# Side-chain changes in a minibinder against DinB

The target is the damage-inducible protein DinB from Bacillales: MNQTEYEWVKQTRETVFEFCSELEPDDFTRQVDGFGFQSIRDSLVHISDCYYAWLGSYILLKTKKPLTAKDDLAEIGLDEIKVRFNQVDAFVNEVFEVFSNHMDVPIEREIPWRVGGEIISMTPAKLLMHVITHEFHHKGQIVAMARQMGYEPPNTDVLGTRG

The starting design is a 72-residue minibinder: SKIKKLLKNILKRIVIRSGGKKSDFEIRVEWADASLEAAKKLGLSKEEQASLLAYILITSSKSLKAVKKEAQ

Here is the predicted structure of the unmutated complex.
């Protein structure tokens, strides 16, 4: 995974943000049965939390509390989510910059946000793959939620990007 | 190397000054910050600073454990 490939990921995310900005006001936070994260808003926050956790906390040691508390979700709208993803981009860019020659070198540590967590061994390369594929996993769920609400979501695949 | 010895000494000072009142996570964060400041004062390039930070992030759990054993 390199910066050119990450630019494609960002383009797919911008397509999702543009679509979300056009939803009816209540549909962004509407609960939809059958999903672990039951709204489009909750799914987007969960995507950003995964980047914060594995890149910001595990790799970079920038925070010990990377995950959003359930009580805080109700206060989070699309504008704050965009701000969170600006910080996500900064984490991704820092991992590329710092680990450019160490992408396959394992980091062994206790998971910082889990009390008494097991010591695990993960490479920066594997964690980048994880957070990106996790984003696409939940983006697919977002598209499904939107269709259940009667929308026709845009193409959010990598092949729909420029470059 | 001289840089790795400097980094270990920075970590030792942080551990001693914490007096057992800082978490391992807090100590590792402080170590990274102090070490980058030292690298800047030594005139290391941006590329050298990035490699040094990678070393710190990769080794920080082992390094902290070793320094704590020495302080006992």

The site on DinB combines hydrophobic side chains (Leu60, Leu61, Val98, Phe99, Val105 and Pro112) with polar and charged ones (Thr63, Lys64, His102, Glu108 and Arg109). The binder meets it with Phe25, Arg28 and Val29 from helix 2, and Leu53, Ala54, Leu57 and Ile58 from helix 3.

All structures and binding outcomes here are computed predictions, not measurements. Each trial alters the best design so far, called the template, and is compared with it.

Trial 1. With F25A and L53P, predicted binding comes out far weaker than for the template. Binder Phe25 ordinarily lies against target Leu61, Thr63, Lys64 and Pro112, and binder Leu53 against target Val98, but the variant cannot be placed reliably. Alanine removes the ring and proline tends to break helices, so either could be responsible.

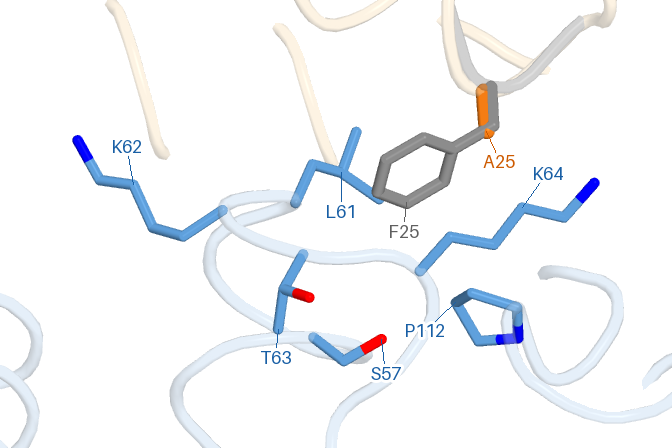
F25A overlaid on the template's pose near target Leu61, Thr63, Lys64 and Pro112, with the old side chain gray, the new orange and target residues blue. Throughout, dashed lines are the polar contacts of just the one model drawn; the discussion ignores those that don't recur across predictions.

Trial 2. Applied together, L57P and I58F are predicted to be highly detrimental to binding. In the template, Leu57 contacts target Leu60, Leu61 and Phe99 and makes a backbone hydrogen bond to Arg109, while binder Ile58 covers target Phe99, His102 and Val105. No dependable complex emerges, perhaps because proline distorts helix 3 or phenylalanine crowds the interface.

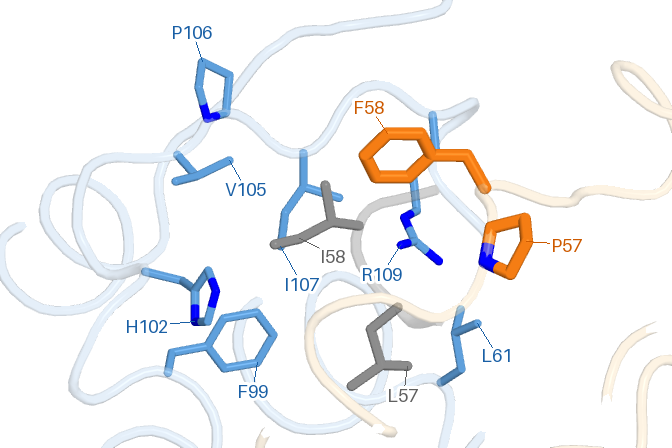
L57P and I58F on the template's pose, near target Leu61, Phe99, His102 and Arg109.

Trial 3. F25Y and I58K, when placed in the template, shift predicted binding very unfavorably. The variant's position on DinB is uncertain. One change adds a hydroxyl to a packed ring and the other brings charge to a largely nonpolar patch, and this trial cannot separate their effects.

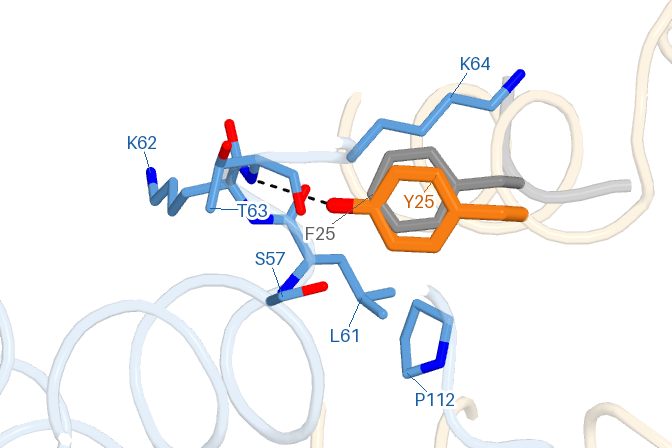
F25Y beside target Leu61, Thr63, Lys64 and Pro112.

Trial 4. With R28D, L57D and S61Y, the modelled association deteriorates sharply. No clear binding arrangement remains. Aspartate at binder position 28 should relieve repulsion from target Arg109, but at 57 it puts a carboxylate where leucine fitted among hydrophobic groups. Tyrosine also needs more room than binder Ser61, which only grazes target Glu108 and Arg109.

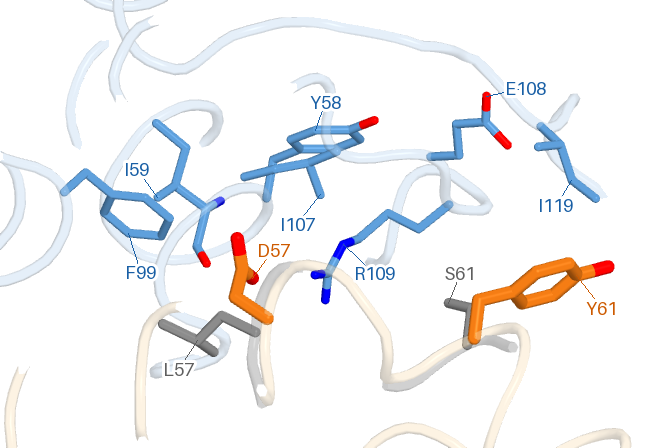
L57D and S61Y on the template's pose, near target Phe99, Glu108 and Arg109.

Trial 5. Following F25Y alone, predicted binding is greatly reduced. An added hydroxyl is thus enough to leave the binder without a reliable placement, so trial 3 says little about I58K. The surface around target Leu61 and Pro112 may offer that hydroxyl neither space nor a hydrogen-bond partner.

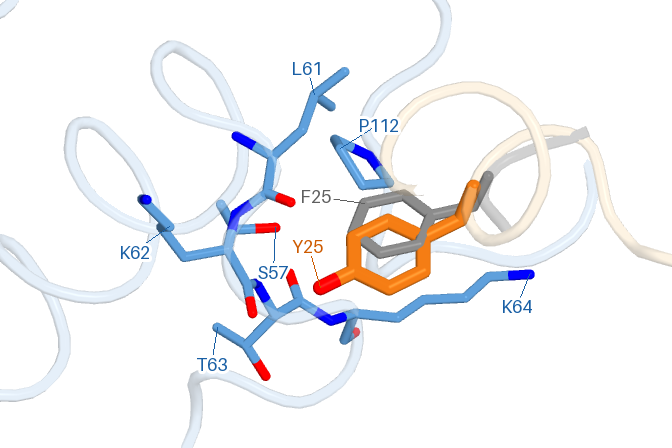
F25Y on the template's pose, near target Leu61, Lys64 and Pro112.

Trial 6. With A54W, predicted binding comes out stronger. Tryptophan keeps alanine's contacts with target Phe99 and His102 but gives up Val98, and binder Ile58 loses its packing. The broad indole ring may compensate, although the contacts alone do not explain the gain. The template now carries Trp54.

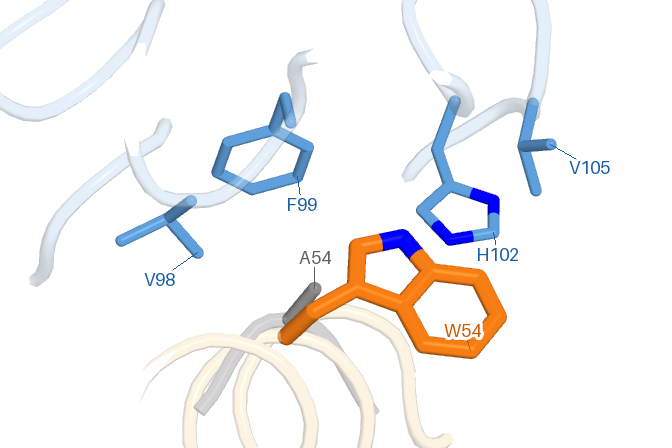
A54W beside target Val98, Phe99, His102 and Val105.

Trial 7. Applied to this template, S61F is predicted to be strongly detrimental. Binder Ser61 lightly touches target Glu108, Arg109 and Ile119, whereas the variant finds no convincing fit. A large nonpolar ring probably suits this partly charged surface poorly.

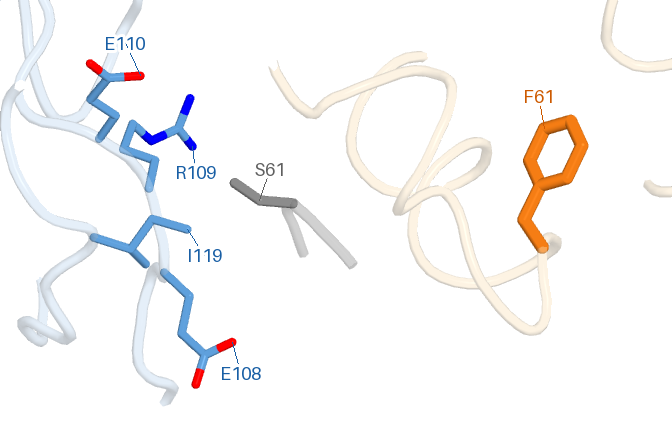
S61F on the template's pose, near target Glu108, Arg109 and Ile119.

Trial 8. R28M and L53M, when placed in the template, shift predicted binding favorably. Binder Arg28 packed against target Leu61 but held a positive charge near Arg109; neutral methionine only brushes both, plausibly easing repulsion. Binder Met53 keeps the contact with target Val98. Elsewhere, binder Phe25 and Val29 reach target Ser57 and Lys64 respectively, and binder Ser60 gains a hydrogen bond to target Arg109. Both changes are carried forward.

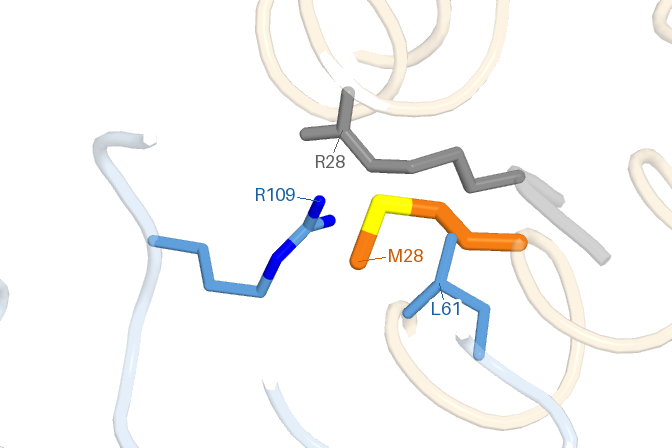
R28M beside target Leu61 and Arg109.

Trial 9. With M53L, the modelled association deteriorates. Both side chains rest on target Val98, so the contacts do not account for the difference. Methionine is preferred in this particular background and stays in the template.

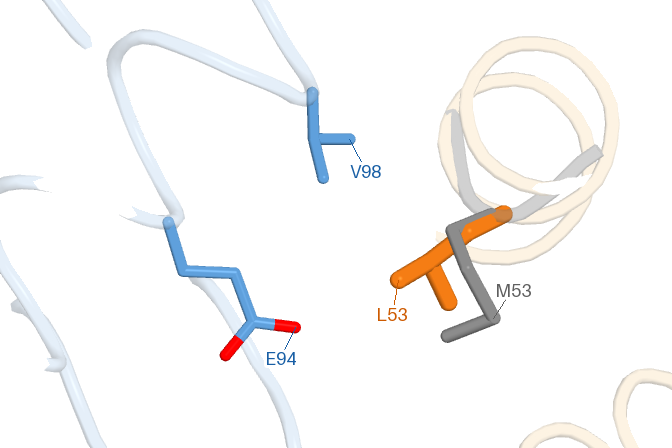
M53L beside target Glu94 and Val98.

Trial 10. Following V29A and W54A, predicted binding is enhanced. Binder Ala54 regains target Val98, and binder Ile58 again covers target Phe99, His102 and Val105. Where binder Val29 packed against target Leu61 and Lys64, alanine just skims Leu61, and binder Phe25 loses target Ser57. Since tryptophan helped earlier, the best size at 54 may depend on how the rest of the binder sits. Both alanines enter the template.

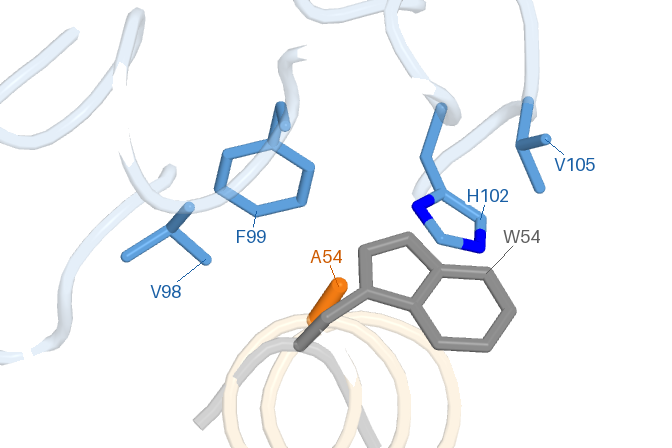
W54A beside target Val98, Phe99, His102 and Val105.

Trial 11. With M28R, M53L and L57K, predicted binding comes out far weaker. Binder Arg28 again brings like charge near target Arg109, which loses its hydrogen bond from binder Ser60. Binder Lys57 hydrogen-bonds to the backbone of target Leu60 but loses Leu61, while binder Leu53 still meets target Val98. Repulsion and a charge in hydrophobic surroundings are likely costs, though neither is isolated.

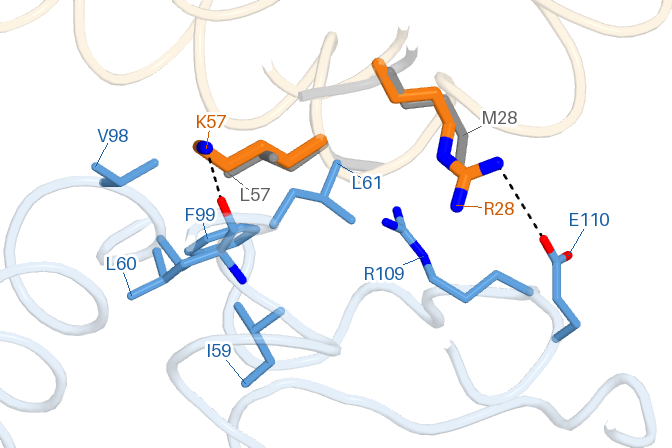
L57K and M28R beside target Leu60, Leu61, Phe99 and Arg109.

Trial 12. Applied together, S23Q and S61E are predicted to harm binding severely. In the template, loop residue Ser23 hydrogen-bonds to target Lys64, and binder Ser61 lies against target Arg109. The longer replacements might disturb either contact, but the variant's placement is too uncertain to tell.

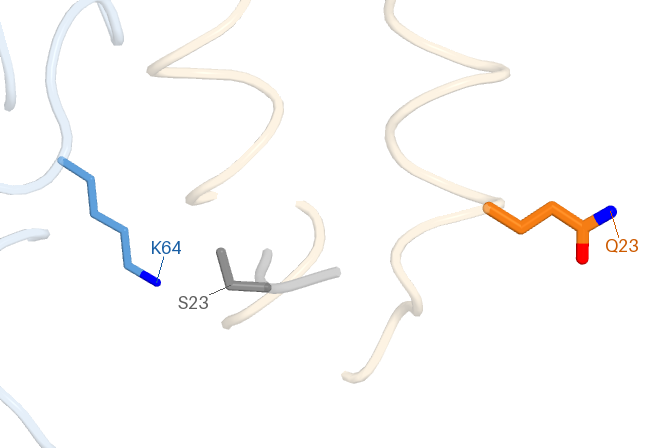
S23Q on the template's pose, near target Lys64.

Trial 13. S23E, when placed in the template, shifts predicted binding very unfavorably. Glutamate could in principle pair with target Lys64, yet no trustworthy complex results. Serine's short reach, or its effect on the binder's loop, may matter more than complementary charge.

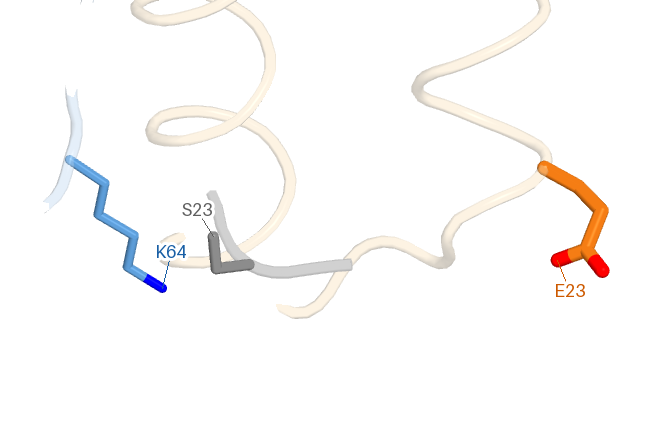
S23E on the template's pose, near target Lys64.

Trial 14. With F25G, A29S and S61N, the modelled association worsens greatly. Binder Gly25 keeps none of the ring's steady contacts, and binder Asn61 trades packing against target Arg109 for a glancing touch on Glu108. A new hydrogen bond from binder Ser29 to the backbone of target Leu61 apparently cannot offset these losses.

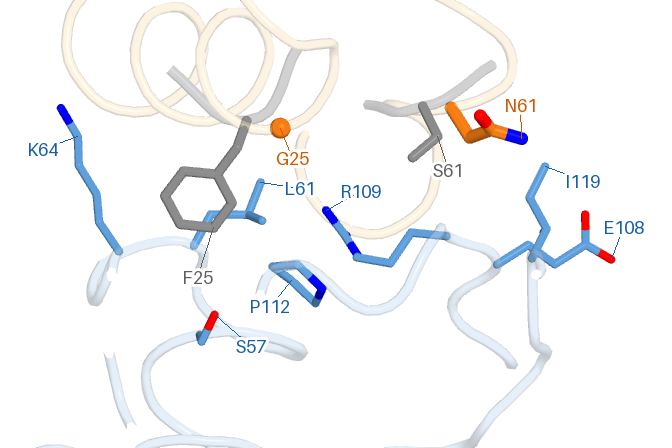
F25G and S61N beside target Leu61, Lys64, Glu108, Arg109 and Pro112.

Trial 15. Following M28F and S61A, predicted binding falls steeply. Binder Phe28 packs against target Leu61, which methionine only brushed, but binder Ala61 merely grazes target Glu108. Neither position now touches target Arg109, a possible reason for the decline.

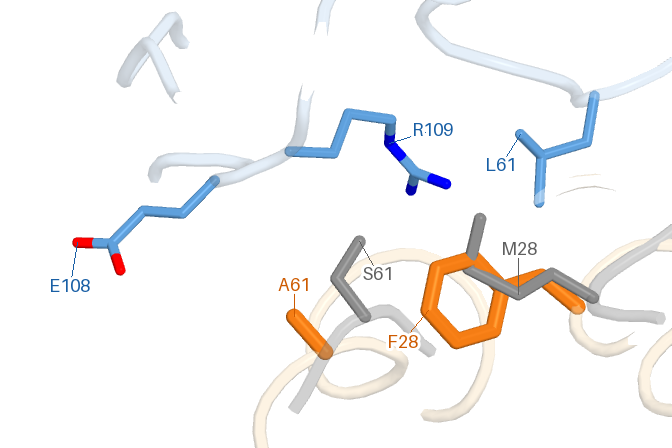
M28F and S61A beside target Leu61, Glu108 and Arg109.

Trial 16. With E26D, M53L and I56V, predicted binding comes out stronger. Binder Glu26 had no lasting contact, whereas the shorter aspartate packs against target Lys64 and forms a salt bridge with it. Binder position 53 stays on target Val98, and position 56 has no steady partner before or after. The salt bridge is a plausible explanation, especially as M53L alone was unfavorable in trial 9, but it is not tested separately. All three changes enter the template.

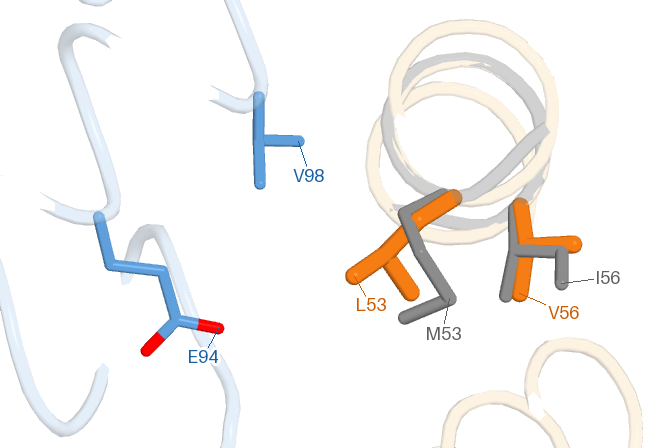
M53L and I56V, with target Glu94 and Val98.

Trial 17. Applied to this template, A50R, A54F and S60Q are predicted to be detrimental. Binder Arg50 makes fuller contact with target Glu97 than alanine did, and binder Phe54 exchanges target Val98 for Val105. Binder Gln60 lacks serine's hydrogen bond to target Arg109, although binder Ser61 gains hydrogen bonds to target Glu108. Packing suffers elsewhere: binder Ile58 leaves target Phe99 and His102, and binder Ala29 leaves target Leu61. Binder Asp24 also approaches the like charge of target Glu110, suggesting that the whole interface shifts.

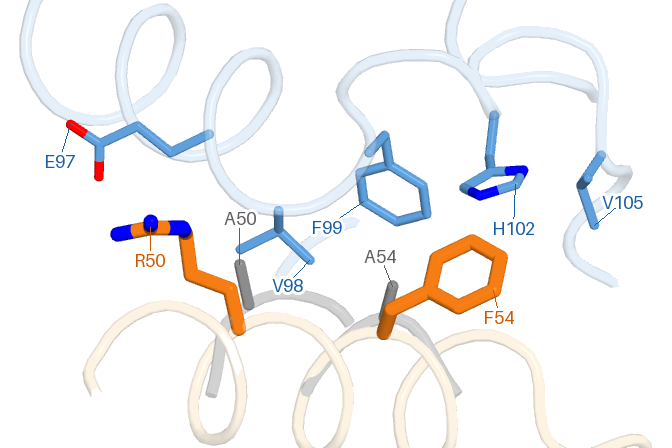
A54F and A50R beside target Glu97, Val98, Phe99 and His102.

Trial 18. A54L and K62R, when placed in the template, shift predicted binding unfavorably. Binder Leu54 keeps target Phe99 and His102 but loses Val98, and binder Ile58 parts from target His102. Arginine at binder position 62 does not reproduce lysine's salt bridge to target Glu108, and binder Ser23 loses its hydrogen bond to target Lys64. Either change could underlie the decline.

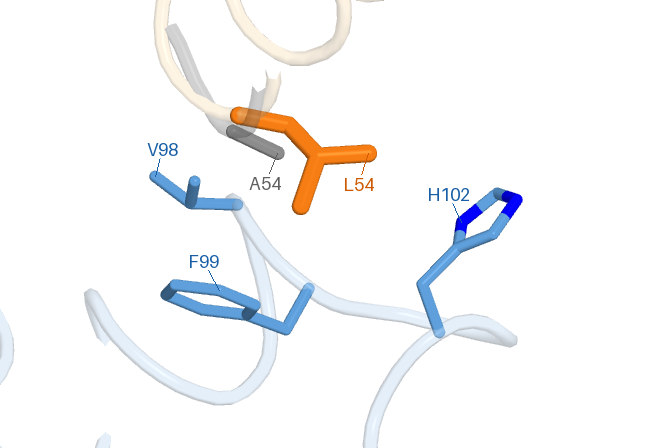
A54L beside target Val98, Phe99 and His102.

The best design overall comes from trial 16. It differs from the start by E26D, R28M, V29A and I56V, is predicted to bind far better, and has a confidently modelled interface.

Its sequence is: SKIKKLLKNILKRIVIRSGGKKSDFDIMAEWADASLEAAKKLGLSKEEQASLLAYVLITSSKSLKAVKKEAQ

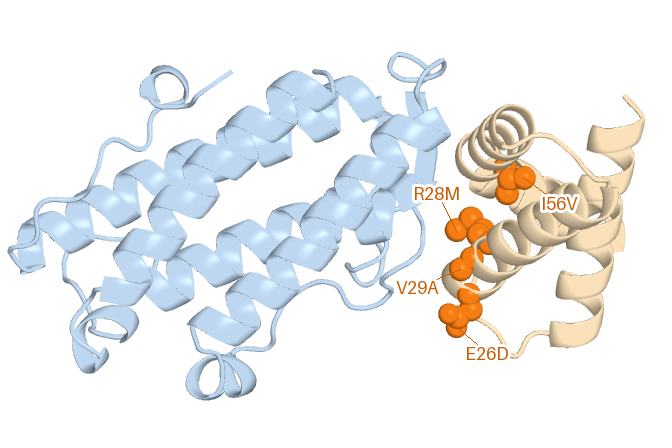
The final complex, with the target pale blue, the binder pale orange and side chains that differ from the start as orange spheres.

For this site on DinB, the predictions favor a hydrophobic core built from two binder helices. Helix 2 supplies Phe25 against target Leu61, Thr63, Lys64 and Pro112, where even tyrosine is poorly tolerated. Helix 3 supplies Leu57 against target Leu60, Leu61 and Phe99, Ile58 against target Phe99, His102 and Val105, and leucine or methionine at 53 against target Val98. Alanines at binder positions 29 and 54 work well together. Larger residues at 54 consistently cost binder Ile58 some packing, although tryptophan is favored in one background.

Around that core, the favored design pairs Ser23 and Asp26 with target Lys64, Ser60 and Ser61 with target Arg109, and its own Lys62 with target Glu108. The predictions argue against glutamate at binder position 23 and bulk at 61. On the weaker evidence of combined changes, they also discourage proline in helix 3, charged side chains at 57, and a positive charge at 28 facing target Arg109.